# Designing a minibinder for a Lentisphaerota transcriptional repressor

Target sequence: MLYSIKFKIKNTKESEMEKQRQENFTRICREFKWKCTPQRLAVYECVCDNRCHPDVDSVWATVKKQLPTVTRESVYRILNEFAGHDLIWRLDHVNSARYDSNPVPHGHFICENCGMIADFALNEDVSVFAGKIPGDVRHMEIRFTGLCNQCSQAENIPLN

Starting binder sequence: SPKLYSKKEQKEIRKLFFKMSKEFIKELEKKGITSFKEINDYADKFAKEKLKKYKYGKIVFLQLLLLIDIMARQ

Predicted starting complex, target first:
């Protein structure tokens, strides 16, 4: 579950949101000198709508519903183009690359069994480590791994 | 394809985005702006007034547009 964004958009019809989102993506394409192709737009919409850190196959399955001839390789290249331009973030520490569209600074919990990724807010700065780090901290990444509640409960089913 | 920004530049962009996105959301809350259209209109004003002075203001503005599009689905 996405933790950190409590602000909610109100008084907006879905069709108005889709139209404005397309306009925003057109502005992004112009700045990066990309052609605003149907494939790029479909991938953009998918990553905006998917809060579950999708992999290439998941995005491809969604995009194929609109664009049946799109290739997995095209989707892969578009996702990595978005990541290379710092629009989204590629997570390489799981079984396959996952794509994080959450723009708010956050940490990750990763379930080692099912691959679920949960975001949590990074409201803290490096001051919590004051005096423990012999240097000038420029960046912090926080990742926890373990078993999610569902997988932990499944493994802890009483046998006694 | 080649990365547009170095690792050092990406860290600086993300630091600026974190600062500016918090300020943007705080201003929306303070002004009571909640409709998608008004948020996008305010983002243009915010970019002109707060972002254009920064070396990385353009990419941070584009990241802000992505944030708005994500918020629309929450």
């Amino acid at each position: 579950m996405l933790y950190s964004i409590k602000f909610k958009i109100k008084n907006t019809k879905e069709s108005e949101m889709e139209k404005q989102r397309q306009e925003n993506f057109t502005r992004i394409c112009r700045e990066f000198k990309w052609k605003c192709t149907p494939q790029r737009l479909a991938v953009y919409e998918c990553v905006c709508d998917n809060r579950c850190h999708p992999d290439v196959d998941s995005v491809w399955a969604t995009v194929k519903k609109q664009l049946p001839t799109v290739t997995r390789e095209s989707v892969y290249r578009i996702l990595n183009e978005f990541a290379g331009h710092d629009l989204i973030w590629r997570l390489d520490h799981v079984n396959s690359a996952r794509y994080d569209s959450n723009p708010v600074p956050h940490g990750h919990f990763i379930c080692e069994n099912c691959g679920m990724i949960a975001d949590f807010a990074l409201n803290e700065d490096v001051s919590v480590f004051a005096g423990k780090i012999p240097g000038d901290v420029r960046h912090m990444e926080i990742r926890f791994t373990g078993l999610c509640n569902q997988c932990s409960q499944a493994e802890n089913i009483p046998l006694n | 394809s080649p990365k547009l920004y170095s690792k050092k530049e990406q860290k600086e962009i993300r630091k600026l985005f974190f600062k500016m996105s918090k300020e943007f959301i705080k201003e929306l809350e303070k002004k009571g702006i909640t409709s998608f259209k008004e948020i996008n209109d305010y983002a243009d004003k915010f970019a002109k007034e707060k972002l254009k002075k920064y070396k990385y203001g353009k990419i941070v503005f584009l990241q802000l547009l992505l944030l708005i599009d994500i918020m629309a689905r929450q």

The target is a transcriptional repressor from a Lentisphaerota bacterium, or possibly one domain of it. The site spans its N-terminal loop, helical surfaces around R21, F32 and Y44, and loops around D86, P103 and R138. The binder has 74 residues and three helices.

Every structure and binding outcome here is a computer prediction, not a measurement. Each design adds mutations to the reference, the best design so far, and is compared with it. Mutations always refer to the binder.

## Helix 3 and the target's helices

Q: Design 1 pairs I25M in helix 1 with D69N in helix 3. How does it fare?

A: It is predicted to bind worse, so the starting binder remains the reference. D69 hydrogen-bonds to target R21, N24 and Y44, whereas N69 only rests against R21. M25 keeps target F7 and adds Y3. Losing the aspartate's hydrogen bonds is the likelier cause.

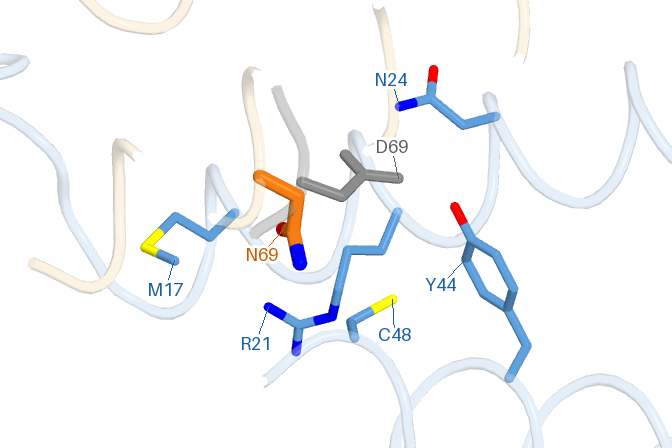
D69N near target R21, N24 and Y44, with the old side chain gray, the new one orange and target residues blue. The close-ups each come from a single predicted structure, whose polar contacts are dashed; the discussion ignores those that don't recur across predictions.

Q: What follows from L4I in the N-terminal loop and L66M in helix 3?

A: Predicted binding is stronger, and design 2 becomes the reference. M66 keeps leucine's contacts with target Y44 and L87 and also reaches C48. I4 touches target G84 but gives up F32, H85 and a backbone hydrogen bond. Flexible methionine may fit its pocket better, though neither mutation is tested alone.

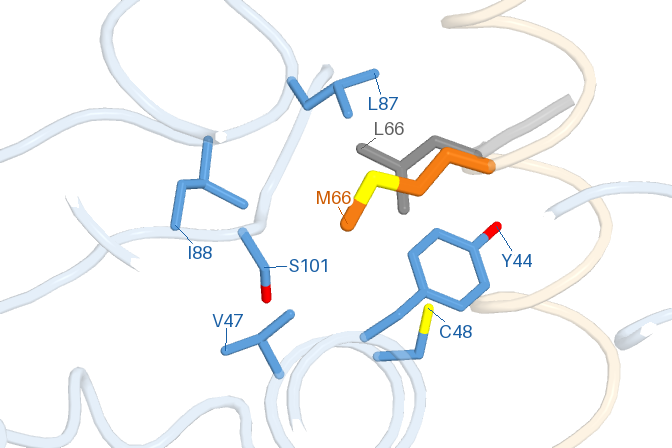
L66M beside target Y44, C48 and L87.

Q: Design 3 combines F36Y in helix 2 with I59V and M66F in helix 3. What happens?

A: It is far inferior by the score and is dropped. Y36 loses target T12, and the smaller V59 leaves F32. F66 trades target C48 and L87 for I88, while neighboring D69 stops packing against Y44. A rigid ring may crowd the space that methionine fills.

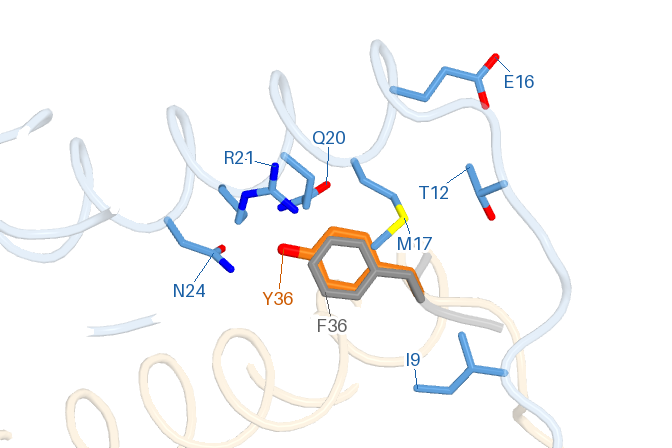
F36Y among target I9, T12, M17 and Q20.

Q: What about P2L in the N-terminal loop, F36Y and D41E in helix 2, and I59R in helix 3?

A: Design 4 is predicted to bind better, and all four mutations carry forward. R59 still lies against target F32 and adds hydrogen bonds to the backbone of H85 and D86, a plausible source of the gain. Binder Q63 switches its hydrogen bonding from target D86 to L87. L2 only grazes the target, and position 41 has no lasting contact. Y36 keeps all of phenylalanine's contacts here, so tyrosine alone seems unlikely to explain design 3.

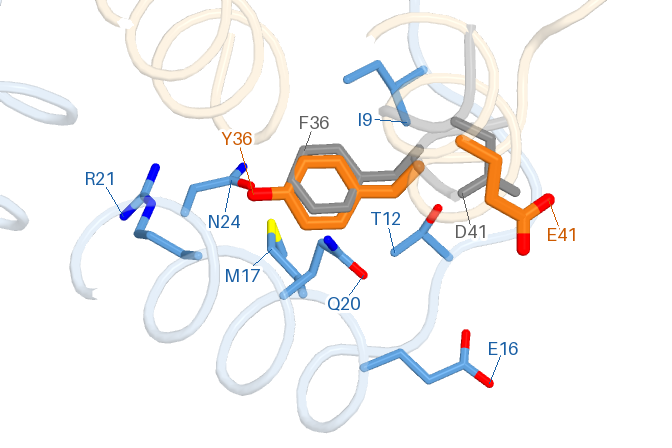
F36Y and D41E, with target I9, T12, M17 and Q20.

Q: Design 5 carries R14V in helix 1 and L67S, D69F and R73Y in helix 3. What is the result?

A: Predicted binding is much weaker, and the reference stays. The model cannot place this binder reliably, so its contacts are unknown. The mutations remove R14, which lies on target W89, along with D69's side-chain hydrogen bonds and R73's salt bridge to target E14. Those polar losses may matter.

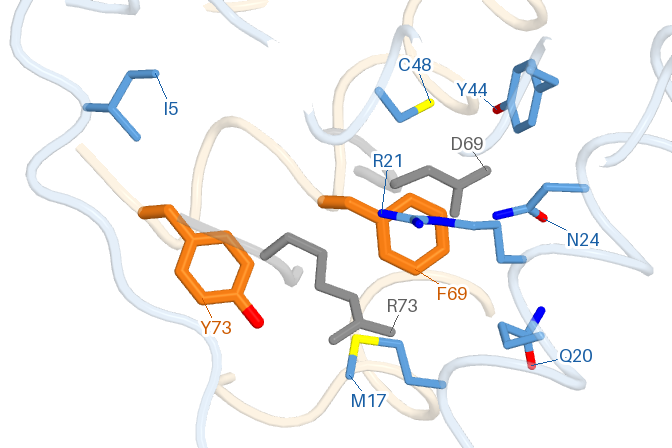
D69F and R73Y laid onto the earlier design's pose, near target M17, R21, N24 and Y44.

## Around the binder's two ends

Q: How do I4E in the N-terminal loop and A72H in helix 3 compare with the reference?

A: Design 6 is predicted to bind much worse and is set aside. In the reference, I4 lies on target H85 and makes a backbone hydrogen bond with G84; E4 does neither. H72, far larger than alanine, meets target M17 and hydrogen-bonds to D49, but binder R73 loses its salt bridge to target E14. Either end could be responsible.

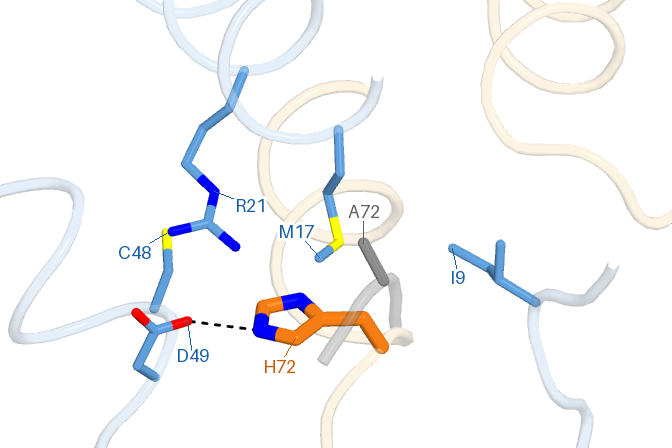
A72H near target M17, R21 and D49.

Q: Design 7 has S21P in helix 1 and F61Y, L65D and I70Q in helix 3. Where does it stand?

A: By the score it is far inferior, so nothing is kept. Y61 stays on target R27, and D65 forms a salt bridge there in place of leucine's packing. Q70 leaves target C48 and S101 for P103. Position 21 has no lasting target contact, but proline can distort a helix. That and the loss of nonpolar side chains may outweigh the new salt bridge.

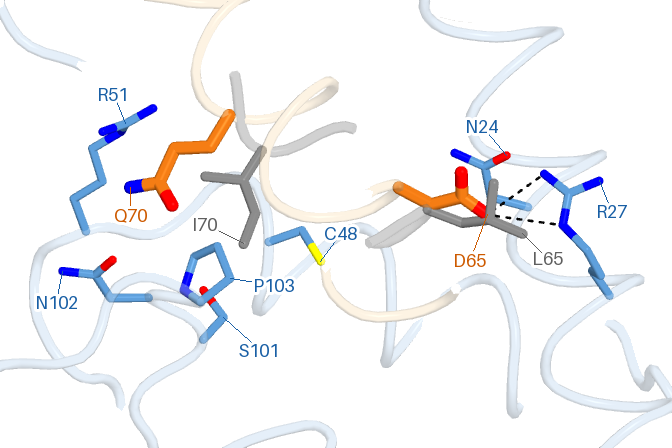
I70Q and L65D, with target N24, R27, C48, S101 and P103.

Q: What comes of E29K in helix 1, I68T and I70V in helix 3, and Q74M at the C-terminus?

A: Predicted binding is far weaker for design 8, which is discarded. K29 keeps target F7, adds I5 and hydrogen-bonds to the K6 backbone, while M74 gains target Y3 and R51. Position 68 remains marginal. V70 holds target C48 but loses S101, and binder K11 and Y36 each lose a hydrogen bond. These mixed changes do not clearly explain so large a fall.

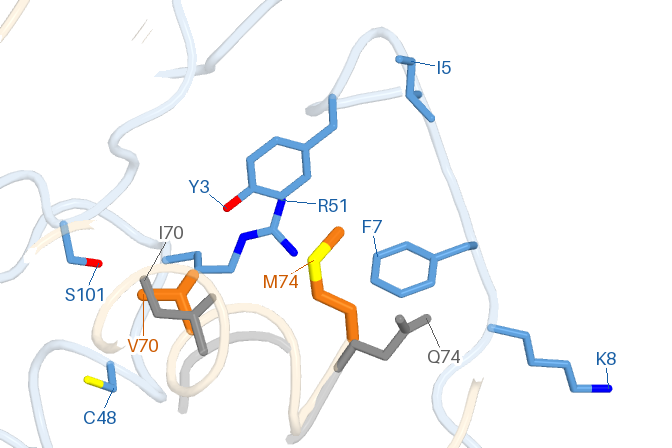
I70V and Q74M near target Y3, C48, R51 and S101.

Q: Design 9 introduces K7E and K11S in helix 1 and I39V in helix 2. What is the effect?

A: It is superior by the score and becomes the reference. S11 still touches target R138, though without lysine's hydrogen bond. E7 brushes the same arginine, and binder K8 now rests against it. V39 keeps target F7 but loses I9. Less positive charge near target R138 may help, although the three mutations cannot be separated.

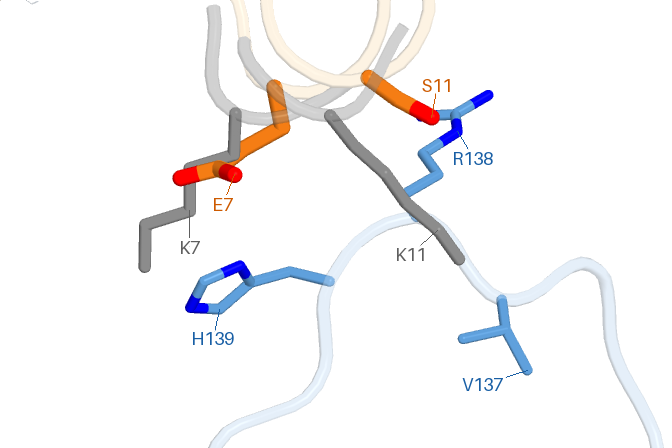
K11S and K7E beside target V137, R138 and H139.

Q: How does design 10 do, with Y5F in the N-terminal loop, F18L in helix 1, and D69G and A72V in helix 3?

A: It is predicted to bind far worse, leaving design 9 in place. G69 retains only the backbone hydrogen bond to target R21. V72 loses its packing on target M17, L18 merely grazes P105, and F5 loses tyrosine's faint contacts. The binder shifts, and its I4 releases target G84 and H85. Removing the aspartate is again a likely contributor.

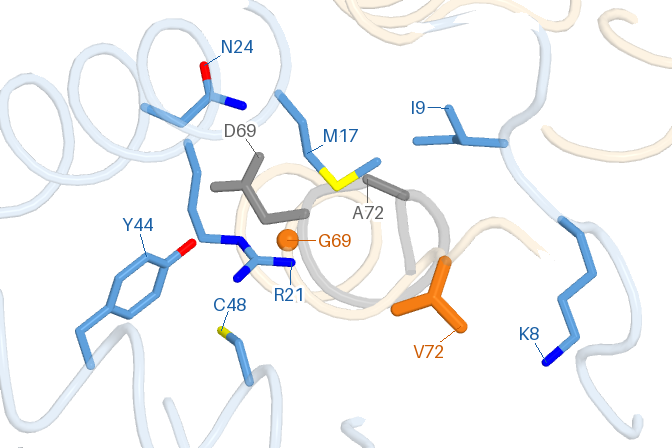
D69G and A72V among target M17, R21, N24 and Y44.

## The target's loops around P103 and R138

Q: What do Y5I in the N-terminal loop, K22S in helix 1 and I70E in helix 3 produce?

A: Design 11 has much weaker predicted binding and is not kept. I5 gains contact with target D86, while binder K3 loses its salt bridge there. Position 22 stays clear of the target. E70 abandons target C48 and S101 for P103, as Q70 does, suggesting that a polar side chain suits this spot poorly.

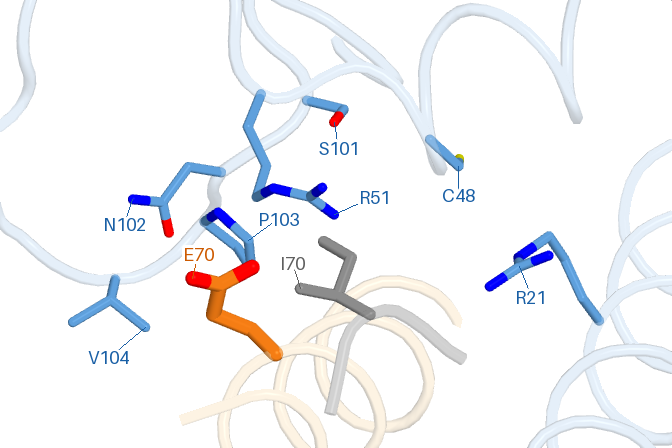
I70E near target C48, S101 and P103.

Q: Design 12 brings S21Y to helix 1 and I70F, M71R and R73Y to helix 3. How does it rank?

A: It is inferior by the score, and the reference holds. Y21 gains target V104 and P105, and F70 spreads over R51 and S101 to P103 but loses C48. R71 gives up methionine's packing on target F7 and I9 and sits near the like-charged R51. Y73 bonds to the target M17 backbone but forfeits the salt bridges to E14 and D49. The new aromatic contacts apparently do not repay these losses.

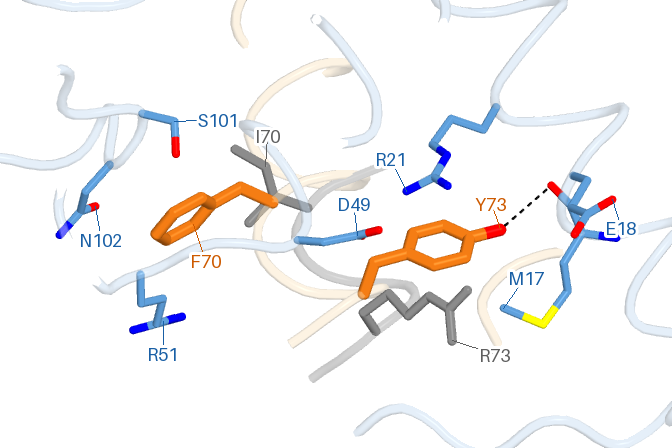
R73Y and I70F, with target M17, R21, D49, R51 and S101.

Q: What happens with R14S and F18L, both in helix 1?

A: Predicted binding is about the same, so design 13 does not replace the reference. S14 loses arginine's contacts with target R138 and H139, while L18 takes over phenylalanine's place on P105. Neither original side chain appears essential, which makes F18L a weak suspect in design 10.

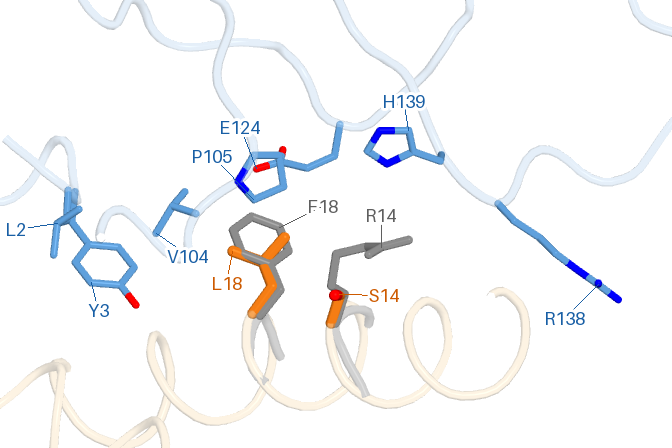
F18L and R14S near target P105, R138 and H139.

## Packing and charge along the helices

Q: Design 14 combines V39A in helix 2, F61R and Q63E in helix 3, and Q74S at the C-terminus. What is the outcome?

A: It is predicted to bind much worse and is dropped. R61 replaces a ring lying on target R27 with a like charge. E63 loses glutamine's hydrogen bond to the target L87 backbone and faces the acidic D86. A39 no longer reaches target F7, and position 74 stays marginal. Charge repulsion probably contributes.

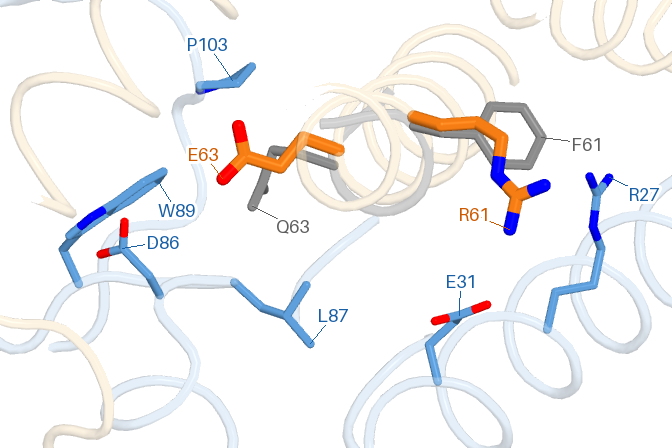
Q63E and F61R, with target R27, D86 and L87.

Q: What about design 15, with K22L in helix 1 and M66V, D69Y and I70M in helix 3?

A: The score rates it far inferior, and the reference is unchanged. No reliable pose emerges, so new contacts cannot be read. K22 has no lasting target contact to lose, but M66, D69 and I70 together cover target R21, N24, Y44 and C48. Changing all three may disrupt that patch.

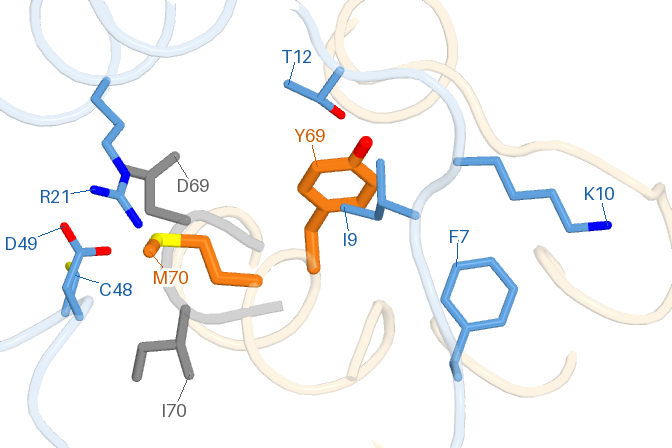
D69Y and I70M laid onto the earlier design's pose, with target R21, C48 and D49.

Q: How do N40T in helix 2 and M71V in helix 3 perform?

A: Design 16 is about level by the score and is not carried forward. T40 still touches target Q20 but loses asparagine's hydrogen bonds to Q20 and N24, which therefore seem dispensable. V71 preserves methionine's contacts with target F7 and I9, suggesting that a smaller nonpolar side chain suffices.

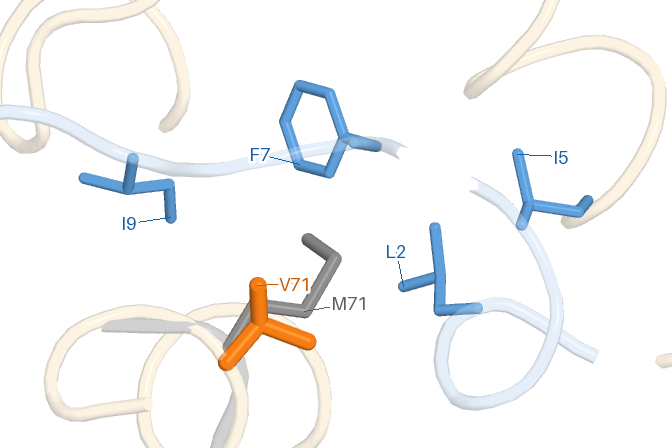
M71V beside target F7 and I9.

Q: Design 17 has R14N and E29L in helix 1 and Q63F and R73K in helix 3. How does it compare?

A: Its predicted binding is far weaker, so the reference stands. N14 leaves the target, as S14 does at little apparent cost, and L29 stays on target F7. F63 touches target D86 and L87 but loses the hydrogen bond, and binder R59 loses its bond to the D86 backbone. K73 keeps touching target M17 and D49 but forms neither of arginine's salt bridges. The polar losses in helix 3 are the likelier explanation.

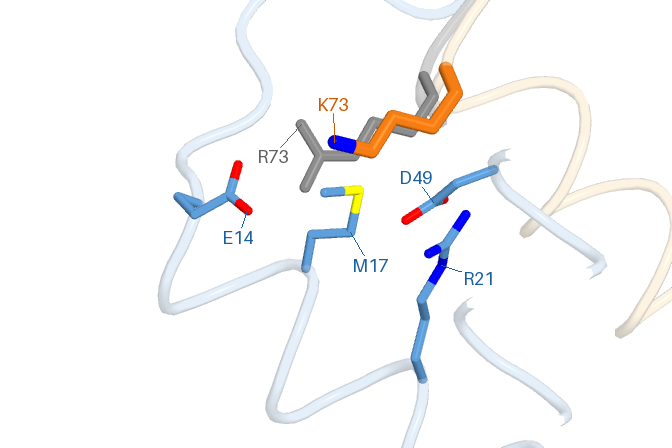
R73K near target E14, M17, R21 and D49.

## The whole interface

Design 9 is the best overall. It is predicted to bind far better than the starting binder, with a confidently modelled interface, and carries P2L, L4I, K7E, K11S, F36Y, I39V, D41E, I59R and L66M.

Final binder sequence: SLKIYSEKEQSEIRKLFFKMSKEFIKELEKKGITSYKEVNEYADKFAKEKLKKYKYGKRVFLQLLMLIDIMARQ

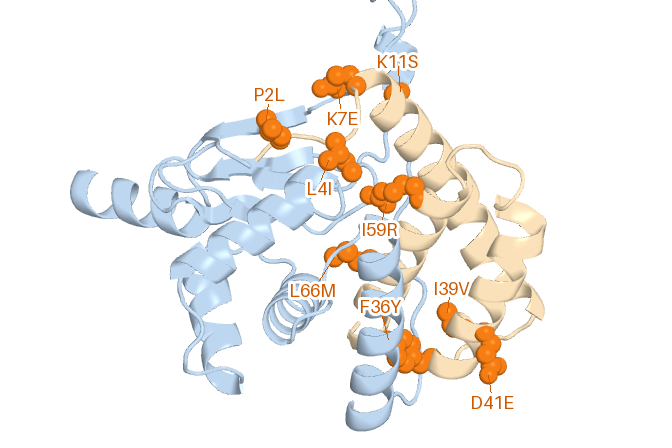
The final complex, with the target pale blue, the binder pale orange and side chains that differ from the start as orange spheres.

Since mutations always come in groups, preferences at single positions are inferences. The predictions favor an interface centered on binder helix 3, with aspartate at 69 bonding to target R21, N24 and Y44. Around it they favor methionine at 66 and isoleucine at 70 against target C48, and arginine at 73 pairing with target E14 and D49. Binder R59 and Q63 supply hydrogen bonds to the target backbone from H85 to L87, while F61, L62 and L65 provide nonpolar cover from target N24 to F32.

Elsewhere, the favored designs keep an aromatic ring at 36 against target I9 and M17, nonpolar side chains at 25, 39 and 71 around target F7, and a nonpolar residue at 4 beside target G84 and H85. Less positive charge near target R138 may help, and positions 14, 18 and 40 appear tolerant.

The predictions argue against replacing binder D69, putting polar side chains at 70 or proline in the middle of helix 1, and placing like charges beside target R27, R51 or D86. Extra contacts at the edges do not appear to compensate for disturbing helix 3.